# Minibinder variants against a phage gp6-like head-tail connector protein

The target was the phage gp6-like head-tail connector protein from Streptomycetaceae.

Target sequence: MFVTVDDVVARLGRPVADDAERARILAYIEDATALVLDWCQTDFQQHQAETFELLVEGGQVDIPPRYLPGLSVASVALDGRPLSVDEWRVLGRTLYLRRGPVTGLVTLIASWGRPSVPPVIRQVIASEVIRWLAVSPGTVLEKTGELEVQYAPAANFAGLSLAAKDSLKRYRKRATTIALHRTRTVRPGGEEVTWPCSTTT

Starting binder sequence: MSKLEKFRKYLIENLDLEEWDVFYGQDYGITIFDLLIDDRPFRFEIEDYDLDDYDLDDEDDKEKLYQLFLKAYNEDINQ

The two are predicted to dock like this:
Amino acid sequence: MFVTVDDVVARLGRPVADDAERARILAYIEDATALVLDWCQTDFQQHQAETFELLVEGGQVDIPPRYLPGLSVASVALDGRPLSVDEWRVLGRTLYLRRGPVTGLVTLIASWGRPSVPPVIRQVIASEVIRWLAVSPGTVLEKTGELEVQYAPAANFAGLSLAAKDSLKRYRKRATTIALHRTRTVRPGGEEVTWPCSTTT
Amino acid sequence: MSKLEKFRKYLIENLDLEEWDVFYGQDYGITIFDLLIDDRPFRFEIEDYDLDDYDLDDEDDKEKLYQLFLKAYNEDINQ
Repeated sequence: MFVTVDDVVARLGRPVADDAERARILAYIEDATALVLDWCQTDFQQHQAETFELLVEGGQVDIPPRYLPGLSVASVALDGRPLSVDEWRVLGRTLYLRRGPVTGLVTLIASWGRPSVPPVIRQVIASEVIRWLAVSPGTVLEKTGELEVQYAPAANFAGLSLAAKDSLKRYRKRATTIALHRTRTVRPGGEEVTWPCSTTT
Repeated sequence: MSKLEKFRKYLIENLDLEEWDVFYGQDYGITIFDLLIDDRPFRFEIEDYDLDDYDLDDEDDKEKLYQLFLKAYNEDINQ
């Protein structure tokens, strides 16, 4: 959990009124945290020597962006066969297998993630909780029938505010990437190395 | 010229690289420069909020970021 009740109370500017309000703050923290992680599609945590699988086509595969921050690949296996370090290479966002177009299931053992959660993530969660506390639980008038219960516009607790989404914008997958690769690297006096060329956008 | 492109050009110039030896991207609040230096891949990562502290129109700030890059690179090649 990135944010504690005490973190929220520190920003609230008043003491917690009673045990019921403390319980509500905790529930809101859990809800806001889930919304933030879902919105960003990352957990902002450190992953050490974990296993994941990718389908390689044509001797290469793009590594899903959620693995890219801090990525260190310890080993790669192709269809269960461990590859030596000379048989694979990560360049940019792409895993390449040496020598030609192969299709298969690669299993990576890798580490990725962050040493700590960015402070803005904590700030957004706390701010959303405080916003929810300041707004009476919305009552939505049901259109069908009797006692019309209607959702107030500000009562959408299932959604992050526009301000929160704007603050989190940089913490999502983005479209701007410049990738310039070559099939081989040959320089005066250098040894030729043959690797598949890839462009990532 | 964008901040990232200015630093990319600075890397190319100082490391005597080609345009196709350096690329970059931003995802999940981290900026990653991927380089090919003497046929060896290297990734330089920096949090976007830390990158914001550098004014890349200021030569001193650009050089400070480059020194951070060099520190990371030297640690990588020296194990």

All structures and binding effects described here were computed, and none was measured.

## The binder's loop, strands and second helix

The first variant carried E19->D, in a binder loop where the glutamate had no steady contact with the target. Predicted affinity showed a large improvement over the starting design, and this variant became the running best. The shorter aspartate made no steady contact either. Elsewhere, binder L36 gained packing against target C197 and binder D39 gained hydrogen bonds with target S198, while binder Y24 lost its packing on target I178. The benefit may have been indirect, but the contacts did not show how it arose.

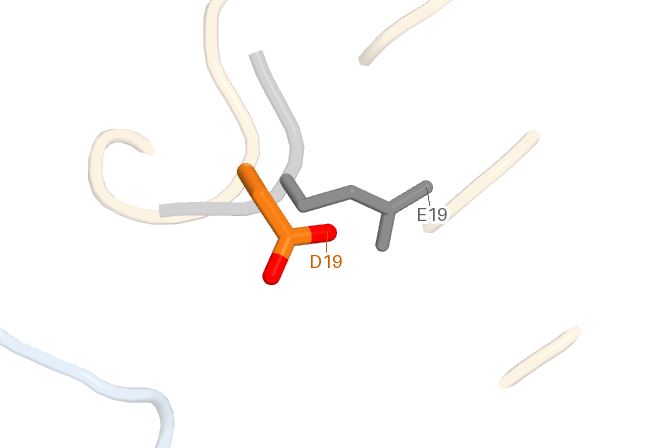
E19->D is shown with the old side chain in gray and the new in orange; target residues, blue in the close-ups, are too distant to appear here. Here and below, any dashes link polar atoms that lie close in one sampled model; only those that persist from model to model count as bonds in the text.

E47->H replaced a glutamate on the binder's third strand that formed a salt bridge with target R114. Against the target, this form was predicted to perform far worse than the running best. It could not be placed on the target with confidence, so its contacts were unknown. Histidine carries no negative charge, and loss of the pairing with the arginine was the likely cause.

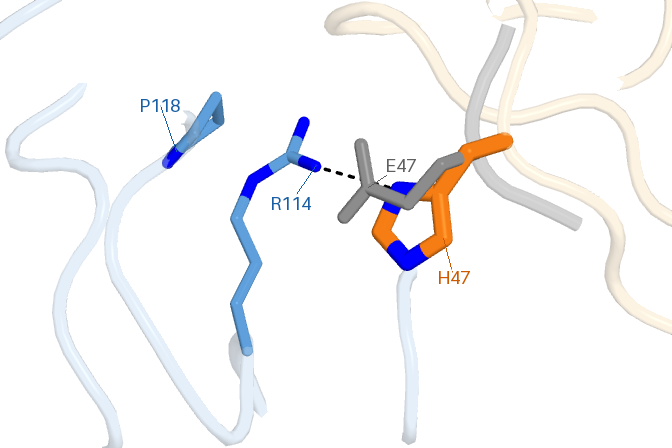
E47->H is shown with target R114 and P118.

On the binder's first strand, Y24->D replaced a tyrosine that only grazed target T176 and T177. The computed binding call was no change, and the tyrosine was retained. The aspartate lightly touched target T177, and binder F23 lost its packing on target A179. The tyrosine ring appeared to contribute little.

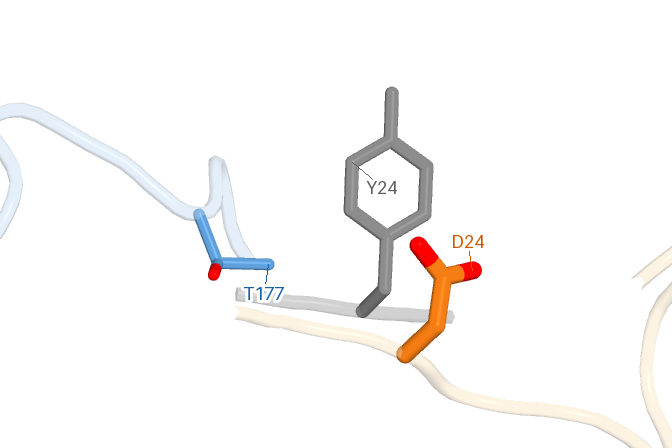
Y24->D is shown beside target T177.

In the binder's second helix, Y49->E replaced a ring that rested on target P118 and P119. The binder ended up with about the same predicted affinity as before, and the change was not kept. The glutamate made only glancing contact with target P119, R170 and Y171, while binder Y24 gained a backbone hydrogen bond with target T177. Either the packing on the prolines was dispensable or the new bond offset its loss.

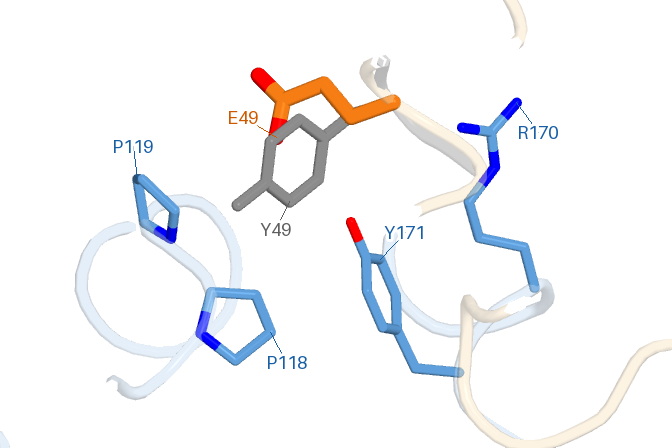
Y49->E is shown with target P118, P119, R170 and Y171.

## The binder's second and third strands

L36->Y altered a second-strand leucine that lay against target C197. Modelled affinity showed a large decline from the running best. The tyrosine packed against target L91 instead. Binder D39 lost its salt bridge and backbone hydrogen bond with target R89, and binder Y28 lost contact with target P69, although binder D27 gained packing on target P65 and K173. The larger ring may have disturbed the neighboring binder loop that held target R89.

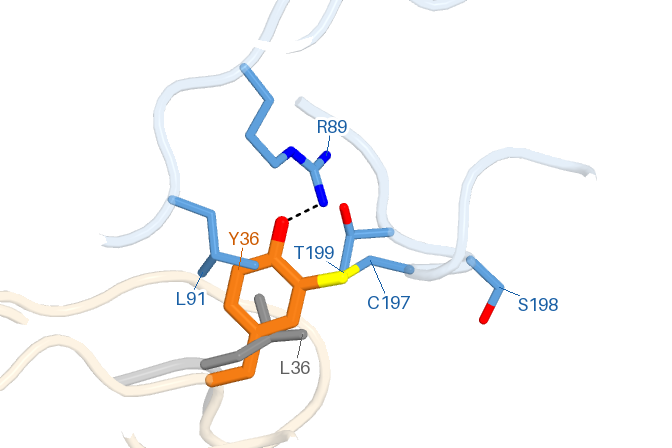
L36->Y is shown with target R89, L91, C197, S198 and T199.

R43->F removed a third-strand arginine that hydrogen-bonded to the backbone of target L68 and G92. This form performed far worse than the running best in the prediction, and no reliable bound arrangement emerged. A phenylalanine side chain cannot donate hydrogen bonds to backbone carbonyls, which plausibly accounted for the result.

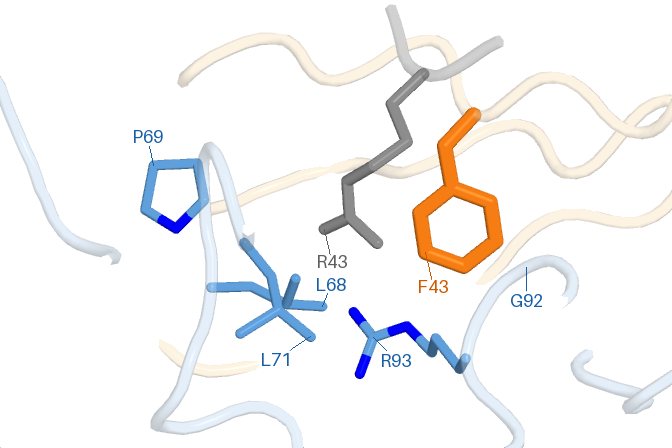
R43->F is shown with target L68, P69, L71, G92 and R93.

Further along that strand, E45->N replaced a glutamate that packed against target P69 and hydrogen-bonded to the backbone of target G70. The predicted binding call was a large loss. The asparagine bonded to the backbone of target G70 and L71 and packed on G70, but the binder shifted position. Despite some new packing elsewhere, binder D27 lost its salt bridge with target R93, and binder Y28 came away from target T42 and R66. The shorter, neutral side chain may have satisfied its local partners at the expense of the wider fit.

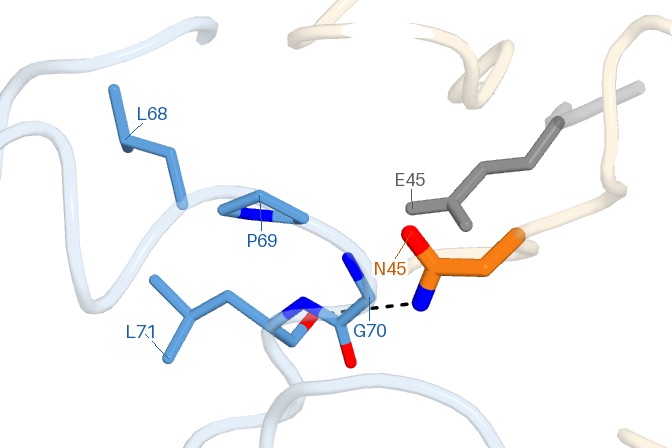
E45->N is shown against target L68, P69, G70 and L71.

## Around the binder's first strand and across its sheet

The next variant combined W20->G and F23->L. Binder W20, in a loop, brushed target L180, H181, R182 and T199, while binder F23, on the first strand, packed against target L91, G92, A179 and H181. With this pair, the binder was predicted to bind better, and both changes joined E19->D in the running best. The glycine only grazed target R182, and the leucine packed against target I178 and L180. Smaller side chains may have suited this nonpolar stretch of the target, but neither change was tested alone, so neither could be given the credit.

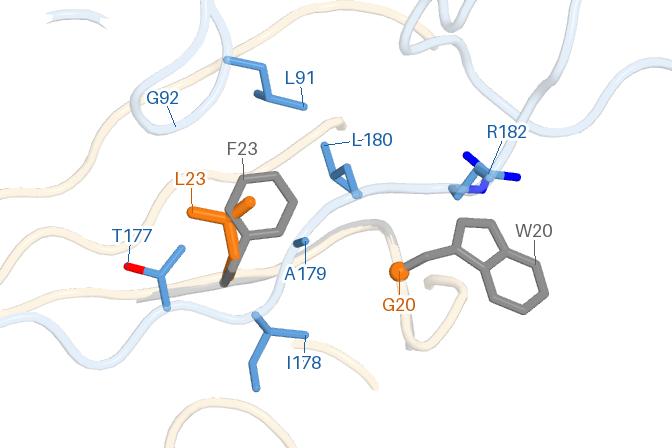
W20->G and F23->L are shown with target L91, G92, T177, I178, A179, L180 and R182.

D21->N and R43->Y were also made together. Binder D21, in a loop, lightly touched target R182, and binder R43 hydrogen-bonded to the backbone of target L68. Computed affinity showed a steep decline from the running best. The asparagine kept the same faint contact, while the tyrosine packed against target G92 and R93 without the arginine's hydrogen bond. Binder D34 lost its packing on target G92 and binder D39 its backbone bond to target R89, although binder Q26 gained a hydrogen bond to target R174. The two effects were not separated, but the result agreed with R43->F in suggesting that an aromatic ring was a poor substitute for this arginine.

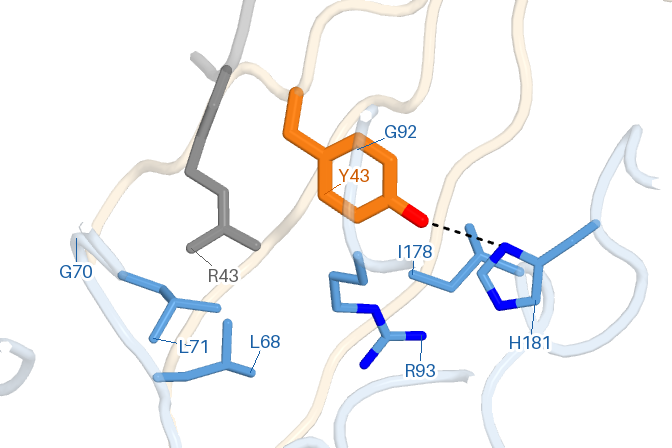
R43->Y is shown with target L68, G70, L71, G92, R93, I178 and H181.

Y28->H lay in the loop after the binder's first strand. The tyrosine packed against target T42, P65, R66, P69, R172 and K173, and its backbone hydrogen-bonded with target R114 and R172. Against the target, the histidine form was expected to perform far worse than the running best. It retained only the packing on target T42 and the bond to target R114. The smaller, more polar ring probably could not span the surface that tyrosine had covered.

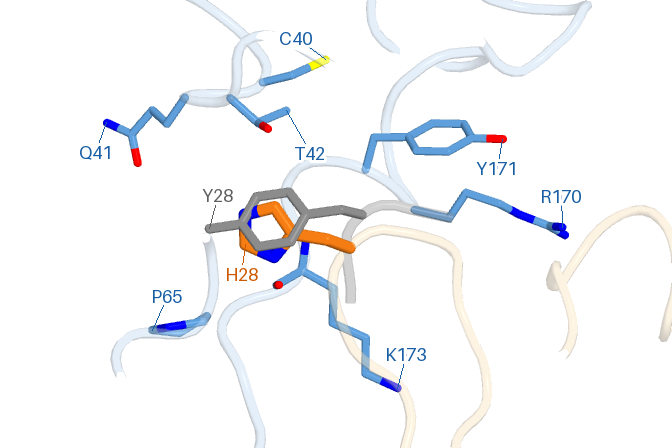
Y28->H is shown with target C40, Q41, T42, P65, R170, Y171 and K173.

At the adjacent first-strand position, D27->Y replaced an aspartate that hydrogen-bonded to the backbone of target R174. The modelled binding call was a gain, and the change was carried into the running best. The tyrosine packed against target P65, L68, P69 and T176. The aspartate's hydrogen bond disappeared, as did the backbone bond between binder Y28 and target R172. Covering a largely nonpolar patch of proline and leucine with an aromatic ring apparently outweighed both losses.

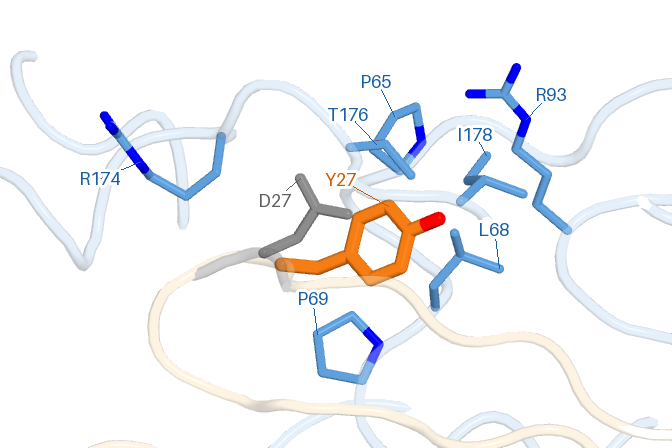
D27->Y is shown with target P65, L68, P69, R93, R174, T176 and I178.

## The binder's strands and connecting loops

L35->I altered a second-strand leucine that had only marginal contact with target L91. The binder was predicted to bind about as well as before, and the leucine stayed. Isoleucine touched target L91 just as lightly, and binder L23 gained packing on that residue. Exchanging similar nonpolar side chains at the margin of the interface probably altered little.

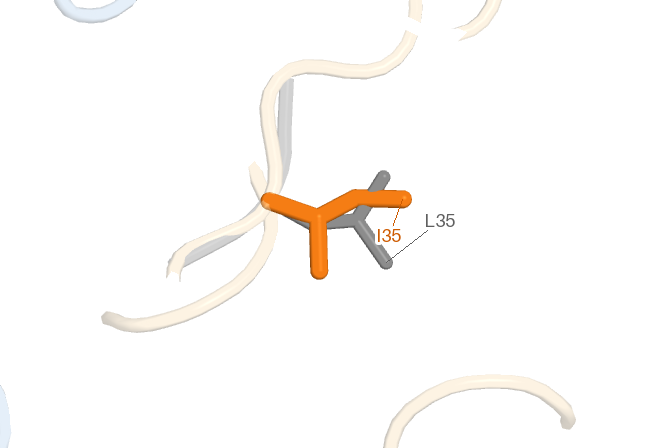
L35->I is shown with no target residue near enough to be drawn.

G29->L added a side chain to a binder loop glycine whose backbone hydrogen-bonded with that of target R170. Predicted affinity fell far below that of the running best. The leucine packed against target V120, R170 and Y171, but the backbone bond was gone. Binder Y28 gained packing and a hydrogen bond with target C40, while binder Y49 lost its packing on target P118. Glycine likely allowed a close approach or a loop shape for which the added contacts could not compensate.

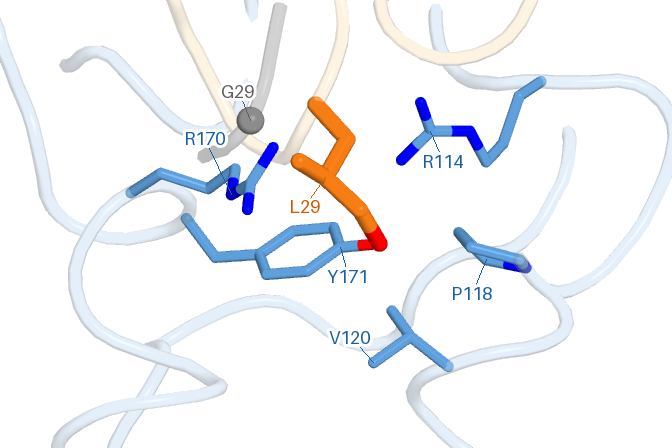
G29->L is shown with target R114, P118, V120, R170 and Y171.

E45->K reversed the charge of the third-strand glutamate that lay on target P69 and bonded to the backbone of target G70. In the model, this form performed far worse than the running best. The lysine merely packed against target G70. Binder R43 lost its hydrogen bond to target L68, and binder D39 lost its bonds with target S198. Together with E45->N, this suggested that glutamate's particular reach and acidic tip helped seat the strand on this target loop.

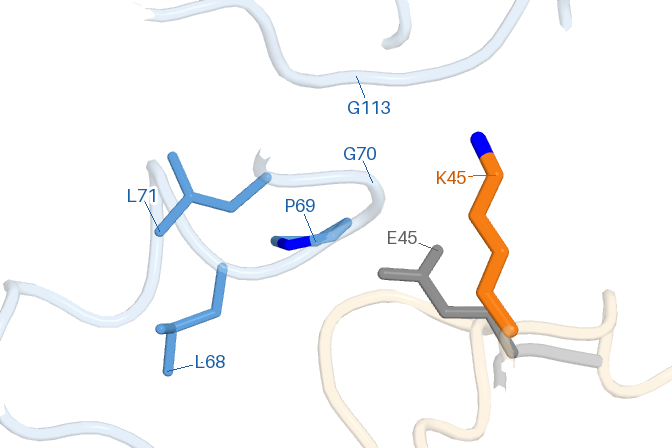
E45->K is shown with target L68, P69, G70, L71 and G113.

Y24->F removed the hydroxyl from the first-strand tyrosine, which by then packed against target T177. The predicted binding call was no change, and the running best stood. The phenylalanine kept that packing and added a backbone hydrogen bond with the same residue, while binder Y27 gained contact with target A175. As with Y24->D, the identity of this side chain seemed to matter little.

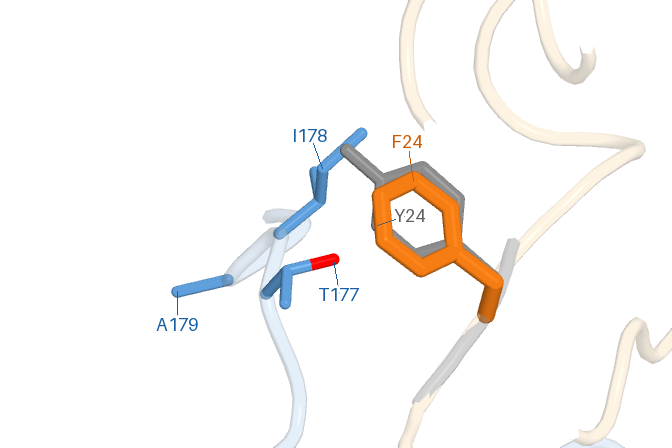
Y24->F is shown with target T177, I178 and A179.

R8->M and D39->F were introduced as a pair. Binder R8, in the first helix, had no steady target contact. Binder D39, in a loop, formed a salt bridge with target R89, hydrogen-bonded with target R89 and S198, and packed against target C197. With these changes, the binder ended up with far weaker predicted binding than the running best. The methionine reached target L180, the phenylalanine made no steady contact, and the binder moved on the target. Binder L36 lost its packing on target C197, and binder Y49 left target P118 and P119. Loss of the aspartate's polar network was a plausible cause, although no variant isolated it.

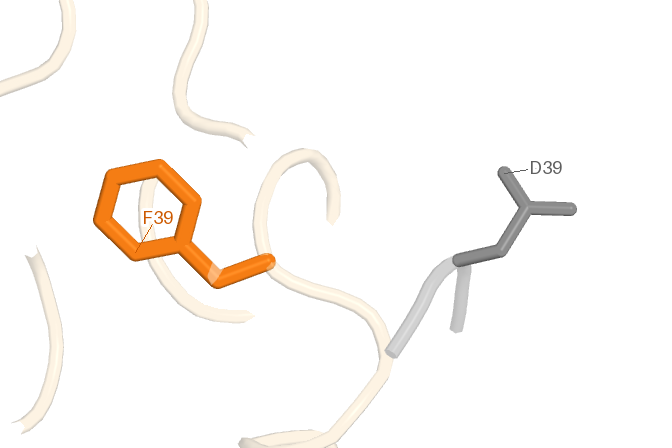
D39->F is shown with the old binder laid onto the new pose and no target residue close enough to be drawn.

L35->M replaced the second-strand leucine that skimmed target L91. Computed affinity showed no real departure from the running best, and the change was not adopted. Methionine made the same light contact, while binder L36 gained packing on target L91 and binder R43 gained a hydrogen bond to the backbone of target L71. As with isoleucine, the position appeared to tolerate a nonpolar side chain of similar size.

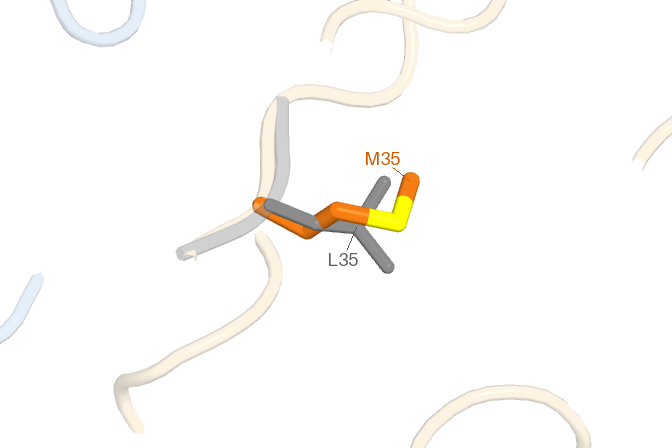
L35->M is shown with no target residue within drawing distance.

## The interface as a whole

The best design overall carried E19->D, W20->G, F23->L and D27->Y. It was predicted to bind far better than the starting design, and its interface was modelled with confidence.

Final binder sequence: MSKLEKFRKYLIENLDLEDGDVLYGQYYGITIFDLLIDDRPFRFEIEDYDLDDYDLDDEDDKEKLYQLFLKAYNEDINQ

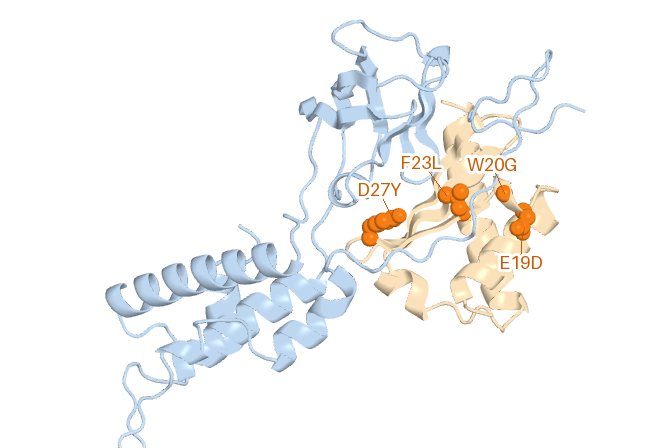
The final complex is shown with the target in pale blue, the binder in pale orange and the side chains that differ from the start as orange spheres.

The predictions favored tyrosines at binder positions 27 and 28, covering the target patch around P65, L68 and P69, followed by a glycine at 29 whose backbone bonded with target R170. On the third strand, they favored arginine at 43 and glutamate at 45 for hydrogen bonds to the target backbone at L68 and G70, and glutamate at 47 to pair with target R114. Leucine suited binder position 36, against target C197. Aspartate at binder position 39, engaging target R89 and S198, and the combination of glycine at 20 with leucine at 23 also appeared favorable, though this evidence came from paired changes. Aspartate was strongly preferred to glutamate at binder position 19, without a direct contact to explain it.

Binder positions 24, 35 and 49 tolerated the replacements tried. The predictions argued against histidine at 28 or 47, added bulk at 29 or 36, aromatic rings at 43 and possibly 39, and asparagine or lysine at 45. New packing tended not to help when it came at the cost of the polar contacts made by binder G29, D39, R43 or E45.